The surface this antibody Fv covered on the bacterial cysteine-rich CPCC protein combined short strands bearing aromatic and acidic side chains, a glycine-rich loop and neighbouring helices. Nothing was measured in a lab: the structures and the effect of every change were computed.

Target sequence: MIKDRIACPCCGFLTLESYGHFDLCEVCFWEDDLLQRVQPDYGGGANVPCLNEARENFRAFGACEREALECVRPPIPEEKGFA

Starting Fv: VH: QVQLTESGPGLVAPSQSLSITCTVSGFPLTIAEVHWVRQPPGKGLEWLVVIEHDDISEYNSALKSRLSISKDNSKSQVFLKMNSLQTDDTAMYYCARIHKRTYWGQGTTLTVSS VL: DIELTQSPATLSVTPGDSVSLSCRASQSVSRKLHWYQQKSHESPRLLIKYRNIRRSGIPSRFSGSGSGTDFTLSINSVETEDFGMYFCQQYRGMFATFGGGTKLEIK

This is the structural model for those sequences.
């Protein structure tokens, strides 16, 4: 359900069920790593870019990293908020 | 740099307990999880347990009755205990972070033998 | 728990051969199915994440495919450096499962 979904730290769309359990955002391909979310410049976590870089990447080309470009999708209406 | 290093007793007699330590660096245990995985000689990987940042743990159900995990955040150490060891518990034991990117320790060998 | 069954247990090939390694899950998994390579005396190394995404630096001869319960790692034109063990792995939340492995060895 949409009201049970929370925002991806990278792209902001409502794609995650909970924080800190490595849920995969289907829109930007960010895997929610508590370490990288709490330390947004940390590069040694589940994702190759740190969160700050992943955010810039998403704005620039629509994915958390270039490797993920073929795997992402646009957000669905439920992920944008009220559908 | 993320590093994980296992240390353990090497050789243990049957029926006794295993205690092994994972020392981590490059991240704080207060916001990160650590897994234990083992590999018997010539066989595949068997996931054992994870301990989360908030001390919640999930165990391999087949081994749950013999395993326990704990940690000391201030020492950056994770502790694995396994009771009632048998010879088929002989394996390489790894601590690791396992997800989209993975970080493995070098492993520590446990031999269970008389 | 989800079980992962890999087949065959051993593949004996000559360098230059193309091979496929199978991983079957006891329940449908999403695309959180990964492939690892392990060479002798080394820790496992991630090759393919999310069933078909090569990790940076992995040669293009490696590819992953599949969905639901059936997944395949393909190696086109095996090189001598490719011999070793290959494992599939899935995770759901913090819970992880590995397959039993396929040994790729020289014929």
């Amino acid at each position: 359900m949409i009201k049970d979904r929370i925002a991806c730290p990278c792209c902001g769309f409502l794609t995650l069920e909970s924080y800190g359990h490595f849920d995969l955002c289907e829109v930007c391909f960010w895997e929610d790593d508590l370490l990288q979310r709490v330390q947004p410049d940390y590069g040694g976590g589940a994702n190759v870019p740190c969160l700050n870089e992943a955010r810039e990447n998403f704005r620039a080309f629509g994915a958390c990293e270039r490797e993920a470009l073929e795997c992402v999708r646009p957000p669905i209406p439920e992920e944008k908020g009220f559908a | 740099q993320v590093q994980l290093t296992e240390s353990g007793p090497g050789l243990v007699a049957p029926s006794q307990s295993l205690s092994i330590t994972c020392t981590v660096s490059g991240f704080p245990l207060t916001i990160a999880e650590v897994h234990w995985v083992r590999q018997p000689p010539g066989k595949g990987l068997e996931w054992l347990v994870v301990i989360e940042h908030d001390d919640i743990s999930e165990y391999n159900s087949a081994l749950k009755s013999r395993l326990s995990i704990s940690k000391d955040n201030s020492k950056s150490q994770v502790f694995l205990k396994m009771n009632s060891l048998q010879t088929d518990d002989t394996a390489m034991y790894y601590c690791a972070r396992i997800h989209k990117r993975t970080y493995w320790g070098q492993g520590t060998t446990l031999t269970v033998s008389s | 728990d989800i079980e992962l069954t890999q087949s065959p247990a051993t593949l004996s090939v000559t360098p230059g051969d193309s091979v496929s390694l199978s991983c079957r899950a006891s329940q449908s998994v999403s695309r959180k199915l990964h492939w690892y390579q392990q060479k002798s005396h080394e820790s496992p190394r991630l090759l393919i994440k999310y069933r078909n995404i090569r990790r940076s630096g992995i040669p293009s001869r490696f590819s992953g495919s599949g969905s639901g319960t059936d997944f395949t790692l393909s190696i086109n034109s095996v090189e001598t450096e490719d011999f070793g063990m290959y494992f599939c792995q899935q995770y759901r939340g913090m819970f992880a499962t590995f397959g039993g492995g396929t040994k790729l060895e020289i014929k």

HC and LC mark the binder's heavy and light chains, each numbered sequentially. Residues without either label belong to the target. Each mutant was built on, and compared with, the best design up to that point, called the working design.

The first mutant put serine in place of both LC Tyr50 and LC Tyr91. Both tyrosines had hydrogen-bonded to target Glu31, and LC Tyr50 had also rested against Leu24 and Phe29. With the serines in place, predicted binding was weaker, and the starting design was retained. The mutant could not be placed reliably on the target. Serine keeps a hydroxyl but probably lacked the reach and ring surface to stand in for tyrosine.

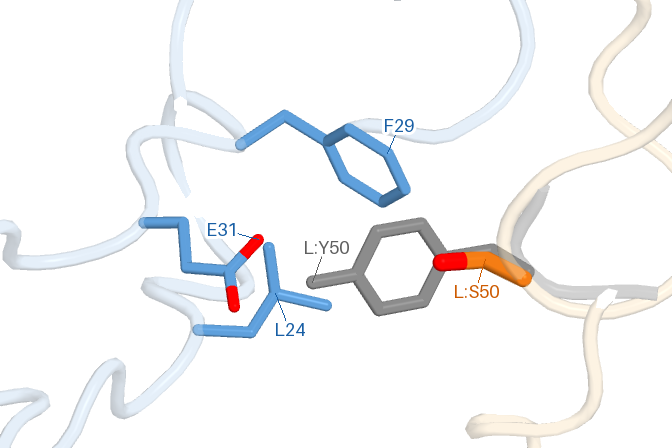
Serine in place of LC Tyr50, overlaid on the earlier pose near target Leu24, Phe29 and Glu31, with the old side chain gray, the new one orange and the target blue. Only one of the repeated predictions is pictured each time, with dashes for its possible hydrogen bonds; the text goes by what most predictions agree on, which may be fewer bonds.

The second mutant had phenylalanine in place of HC Ile31, threonine in place of HC His99, and serine in place of LC Arg31 and LC Arg92. HC Ile31 had touched target Leu34, Leu35, Val38 and Gln39, and HC His99 had touched Phe22 and Ala46. LC Arg31 had formed a salt bridge with Glu26 and contacted Phe29 and Cys71, while LC Arg92 had no stable partner. The set hardly moved predicted binding and was not kept. The phenylalanine and threonine covered much the same ground as before, but LC Ser31 only grazed Glu26.

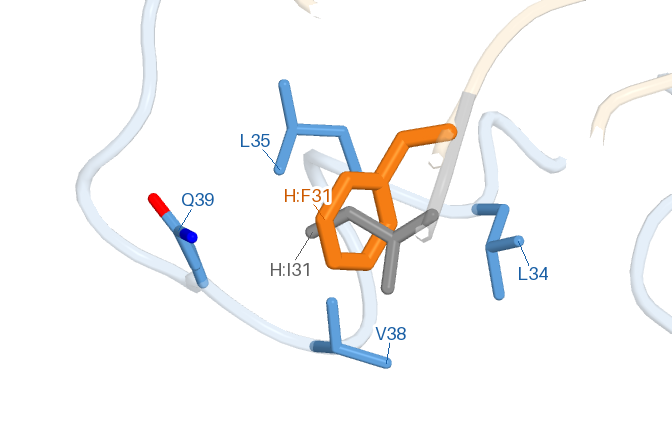
Phenylalanine in place of HC Ile31, beside target Leu34, Leu35, Val38 and Gln39.

Next, phenylalanine in place of HC Ile31 was tried alone, on that same helical patch. The computed consequence was a gain in binding, and this became the working design. The ring lay against target Leu34, Leu35 and Val38, although the Gln39 contact and a backbone hydrogen bond to Leu35 were lost. A broad aromatic face probably suited these aliphatic side chains. By inference, the other substitutions in the second mutant had together cancelled the benefit.

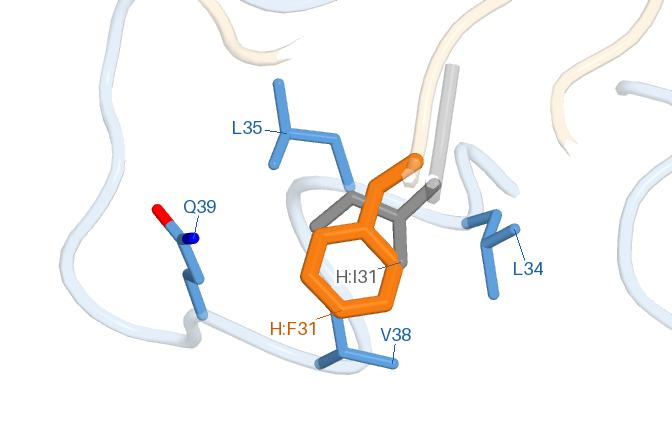
Phenylalanine as the sole substitution, at HC position 31, with target Leu34, Leu35, Val38 and Gln39.

The fourth mutant carried glutamine in place of HC Arg101 and methionine in place of LC Ile53. The arginine had hydrogen-bonded to the backbone of the target's Gly43 to Asn47 loop, and the isoleucine had touched Phe29 and Cys71. Predicted affinity rose, and both were carried forward. Glutamine preserved most of the loop contacts, suggesting that they needed no positive charge. The longer, flexible methionine additionally reached Glu67 and Ala68, a plausible source of the gain, though neither change was tested alone.

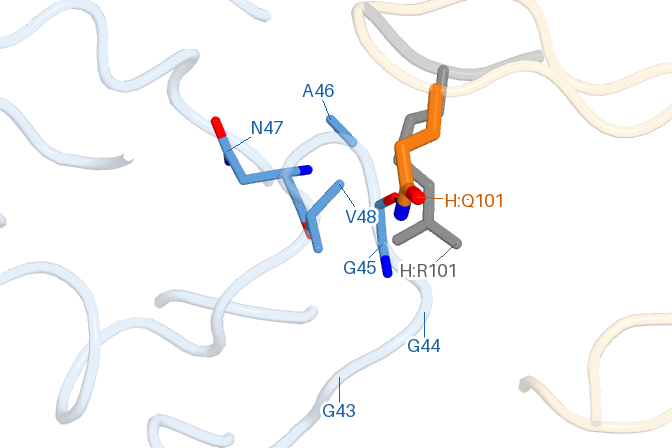
Glutamine in place of HC Arg101, along the target stretch from Gly43 to Val48.

Then came leucine in place of HC Glu33, which had leaned on target Phe22. When it was introduced, the modelled complex was weaker, so glutamate stayed. Leucine also touched Phe22 and would seem its natural partner, so the local contacts did not explain the result.

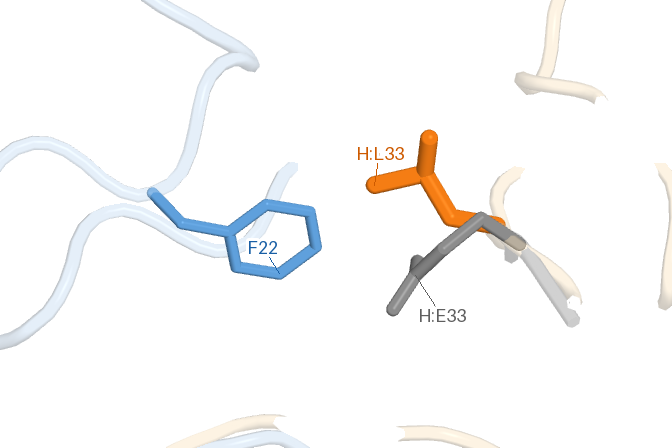
Leucine in place of HC Glu33, next to target Phe22.

The sixth mutant had glycine in place of LC Arg54, which had only brushed target Glu67, and asparagine in place of LC Arg55, which had formed a salt bridge with Glu65. In this binder the pair boosted predicted binding, and both joined the working design. Glycine still only brushed Glu67, and asparagine found no lasting partner. The contacts offered no reason for the gain, but that salt bridge appeared dispensable.

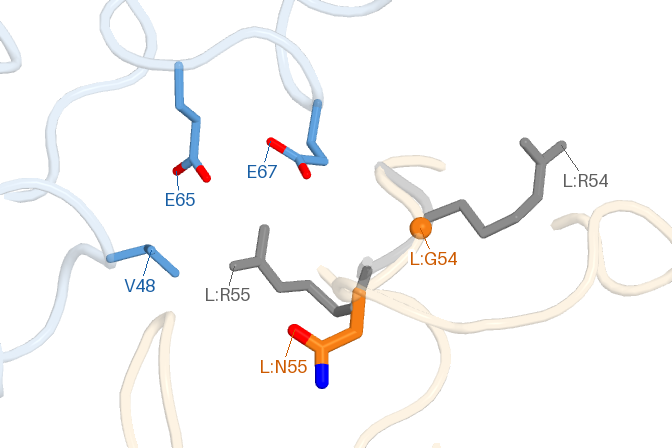
Glycine in place of LC Arg54 and asparagine in place of LC Arg55, with target Val48, Glu65 and Glu67.

The seventh combined leucine in place of HC Glu33, threonine in place of HC Ile56 and HC His99, and methionine in place of LC Arg31. HC Glu33 and HC His99 had touched target Phe22, the histidine also Ala46, while HC Ile56 had no regular contact. LC Arg31 had met Phe29 and the Cys71 backbone. With these in place, predicted binding was stronger, and all were adopted.

The methionine spread across Leu24, Glu26 and Phe29, where a flexible nonpolar chain plausibly fitted well. Elsewhere, HC Glu52 gained a hydrogen bond to His21 and LC Lys32 a salt bridge to Asp23, while HC contacts with Tyr42 and Gly44 lapsed. The binder may have shifted toward the strands. No single substitution could be credited, least of all the leucine that had been unfavorable alone.

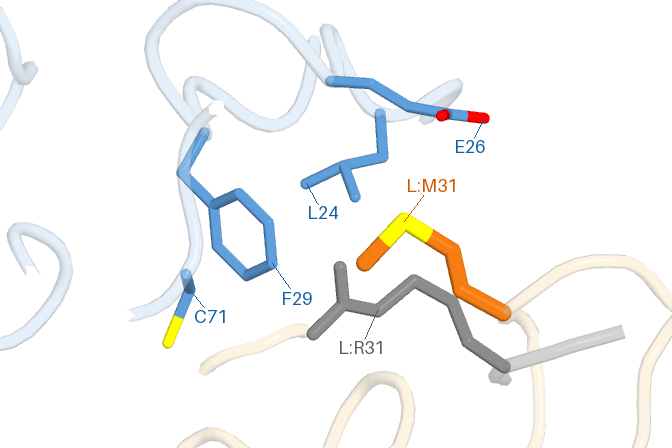
Methionine in place of LC Arg31, with target Leu24, Glu26, Phe29 and Cys71.

The eighth mutant put asparagine in place of HC Ala32 and tryptophan in place of LC Ala96. Neither alanine had consistently touched the target. The pair impaired predicted binding and was dropped. Asparagine just reached Phe22 and tryptophan made no stable target contact, leaving the cause unclear.

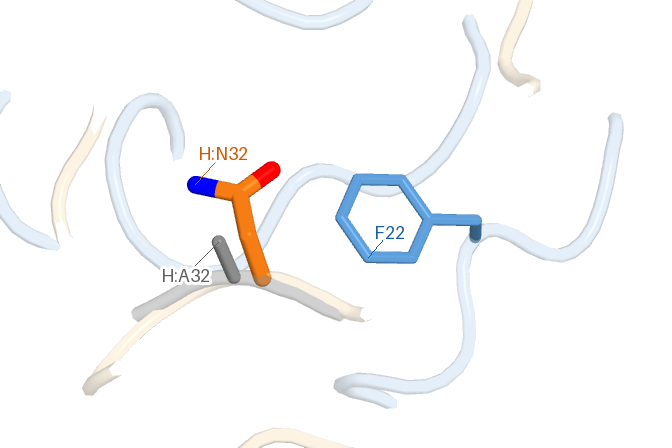
Asparagine in place of HC Ala32, near target Phe22.

Tryptophan in place of LC Ala96 was then tried by itself. The computed consequence was a loss of binding, and alanine stayed. With no target contact to blame, one possibility is that the bulky ring disturbed the Fv's own packing.

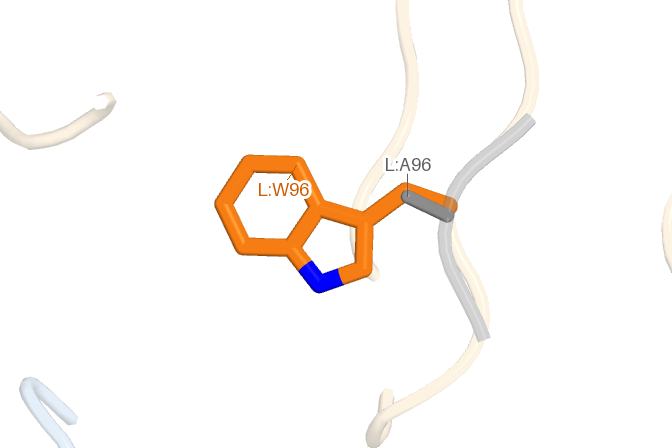
Tryptophan in place of LC Ala96, with no target residue near enough to draw.

The tenth mutant had lysine in place of HC Arg97 and arginine in place of HC Lys100. HC Arg97 had merely skimmed the target's glycine-rich loop. HC Lys100 had hydrogen-bonded to Asn47, Glu31 and the Phe29 backbone, and formed a salt bridge with Glu65. Predicted affinity fell, and neither was kept. HC Arg100 retained the salt bridge but lost Asn47, while HC Lys97 only skimmed Ala46. A flat guanidinium may have fitted this site less well than lysine's compact amine, though either swap could have contributed.

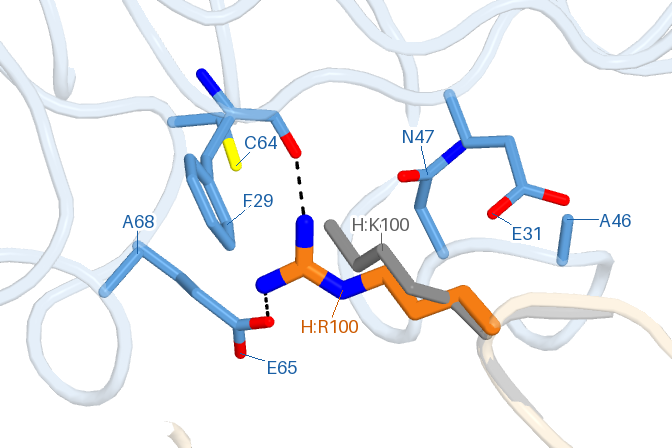
Arginine in place of HC Lys100, among target Phe29, Glu31, Asn47 and Glu65.

The eleventh placed phenylalanine at HC Leu33, the neighbour of target Phe22, and valine at HC Lys100, within that polar network. When these were introduced, the modelled complex was much weaker, and they were discarded. The phenylalanine touched His21 as well as Phe22, but valine scarcely reached Glu31. Losing the lysine's hydrogen bonds and salt bridge was the likelier cause.

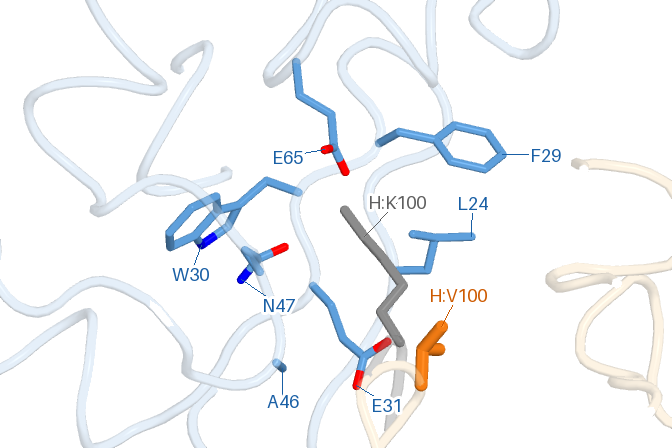
Valine in place of HC Lys100, with target Phe29, Glu31, Asn47 and Glu65.

The twelfth had phenylalanine in place of HC Glu52, which had hydrogen-bonded to target His21, and alanine in place of HC Lys100. In this binder they sharply reduced predicted binding, leaving the working design unchanged. Phenylalanine only grazed Gly20 and Phe22, and alanine only grazed Glu31 and Ala46. Each had traded polar bonds for marginal packing, so both may have hurt.

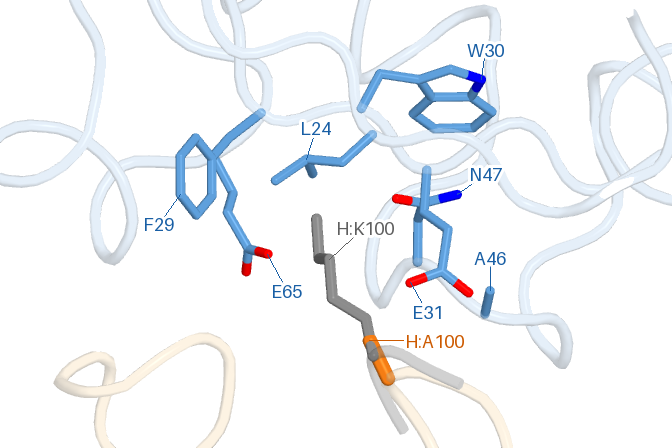
Alanine in place of HC Lys100, with target Phe29, Glu31, Ala46, Asn47 and Glu65.

The thirteenth carried asparagine in place of HC Lys100 and tyrosine in place of LC Asn52, which had lightly touched target Glu70 and Cys71. With these in place, predicted binding was far weaker, and neither was adopted. Tyrosine settled against Cys71, but HC Asn100 kept only its backbone hydrogen bond to Glu31. Polarity without lysine's length and charge was apparently insufficient.

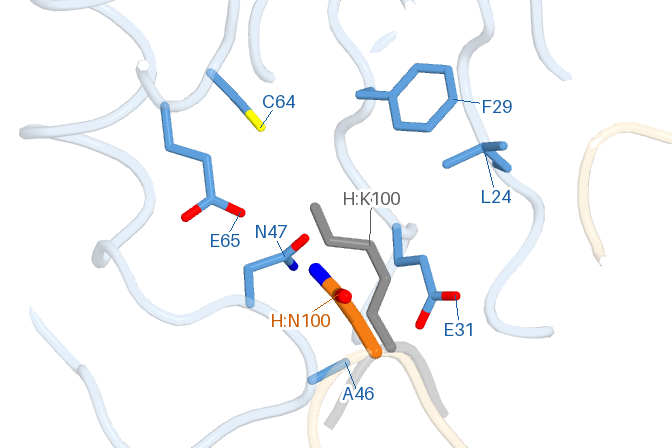
Asparagine in place of HC Lys100, with target Phe29, Glu31, Asn47 and Glu65.

Next, asparagine in place of HC Ala32, a residue without a stable target contact, was tried alone. It left predicted binding about the same and was not kept. It again just reached Phe22. Together with the ninth mutant, this pointed to the tryptophan as the problem in the eighth.

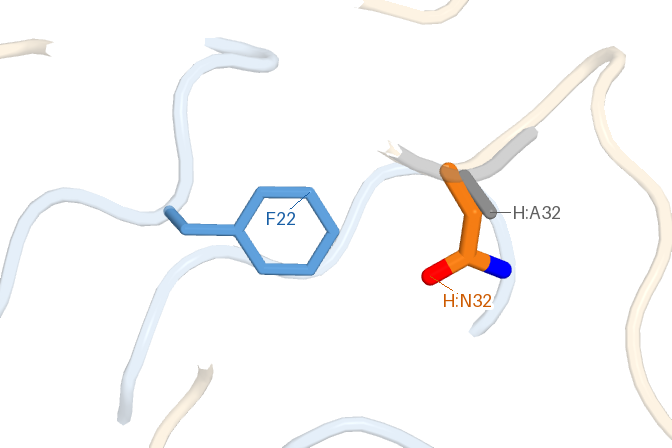
Asparagine as the sole substitution, at HC position 32, near target Phe22.

The fifteenth mutant put aspartate in place of both HC Leu33, which had touched target Phe22, and LC Met31, which had covered Leu24, Glu26 and Phe29. The computed consequence was a loss of binding, and both were rejected. HC Asp33 hardly touched Phe22, LC Asp31 lost hold of the target, and the bonds to His21 and Asp23 disappeared. Aspartate was probably too short for these patches, and LC Asp31 may also have been repelled by Glu26.

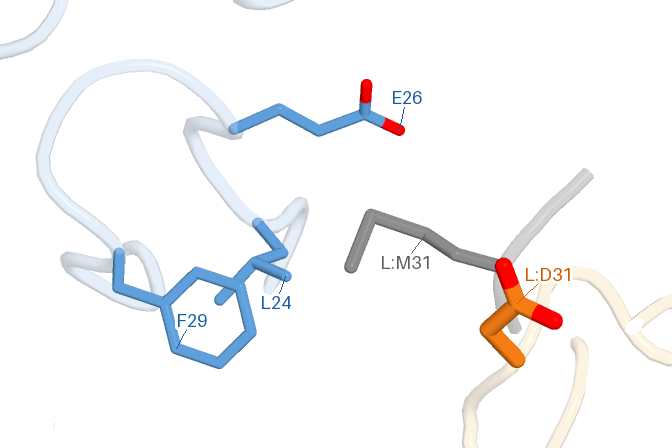
Aspartate in place of LC Met31, with target Leu24, Glu26 and Phe29.

The best design overall was therefore the seventh mutant, with a confidently modelled interface and far better predicted binding than the start. It had acquired HC Phe31, Leu33, Thr56, Thr99 and Gln101 on one chain, and LC Met31, Met53, Gly54 and Asn55 on the other.

Final Fv: VH: QVQLTESGPGLVAPSQSLSITCTVSGFPLTFALVHWVRQPPGKGLEWLVVIEHDDTSEYNSALKSRLSISKDNSKSQVFLKMNSLQTDDTAMYYCARITKQTYWGQGTTLTVSS VL: DIELTQSPATLSVTPGDSVSLSCRASQSVSMKLHWYQQKSHESPRLLIKYRNMGNSGIPSRFSGSGSGTDFTLSINSVETEDFGMYFCQQYRGMFATFGGGTKLEIK

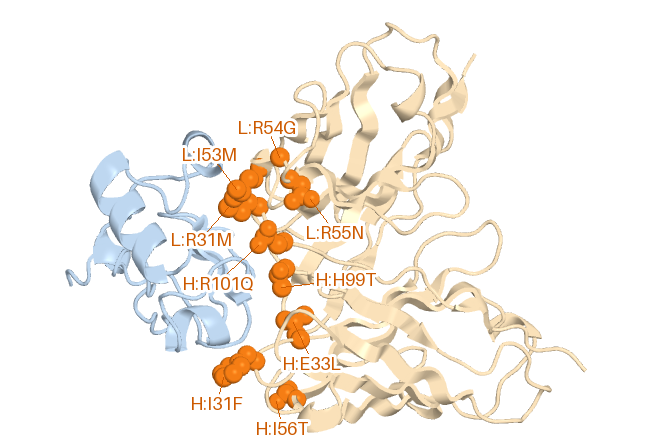
The whole final complex, with the target pale blue, the binder pale orange and side chains that differ from the start as orange spheres.

For this target, the predictions favored lysine at HC position 100, reaching Phe29, Glu31, Asn47 and Glu65. Every replacement came with a predicted loss, large for the short, uncharged ones, though always alongside another substitution. They also favored an aromatic ring at HC position 31 against Leu34, Leu35 and Val38, and keeping the tyrosine pair at LC positions 50 and 91. With less certain individual credit, they favored methionines at LC positions 31 and 53 around Phe29, and glutamine at HC position 101 along the loop backbone. HC Glu52 and LC Lys32 supplied polar partners for His21 and Asp23.

The predictions argued against tryptophan at LC position 96 and against paired aspartates at HC position 33 and LC position 31, while leucine at HC position 33 was acceptable only in combination. Despite the target's acidic surface, several arginines could go: the modelled interface favored well-placed charge, flanked by nonpolar packing.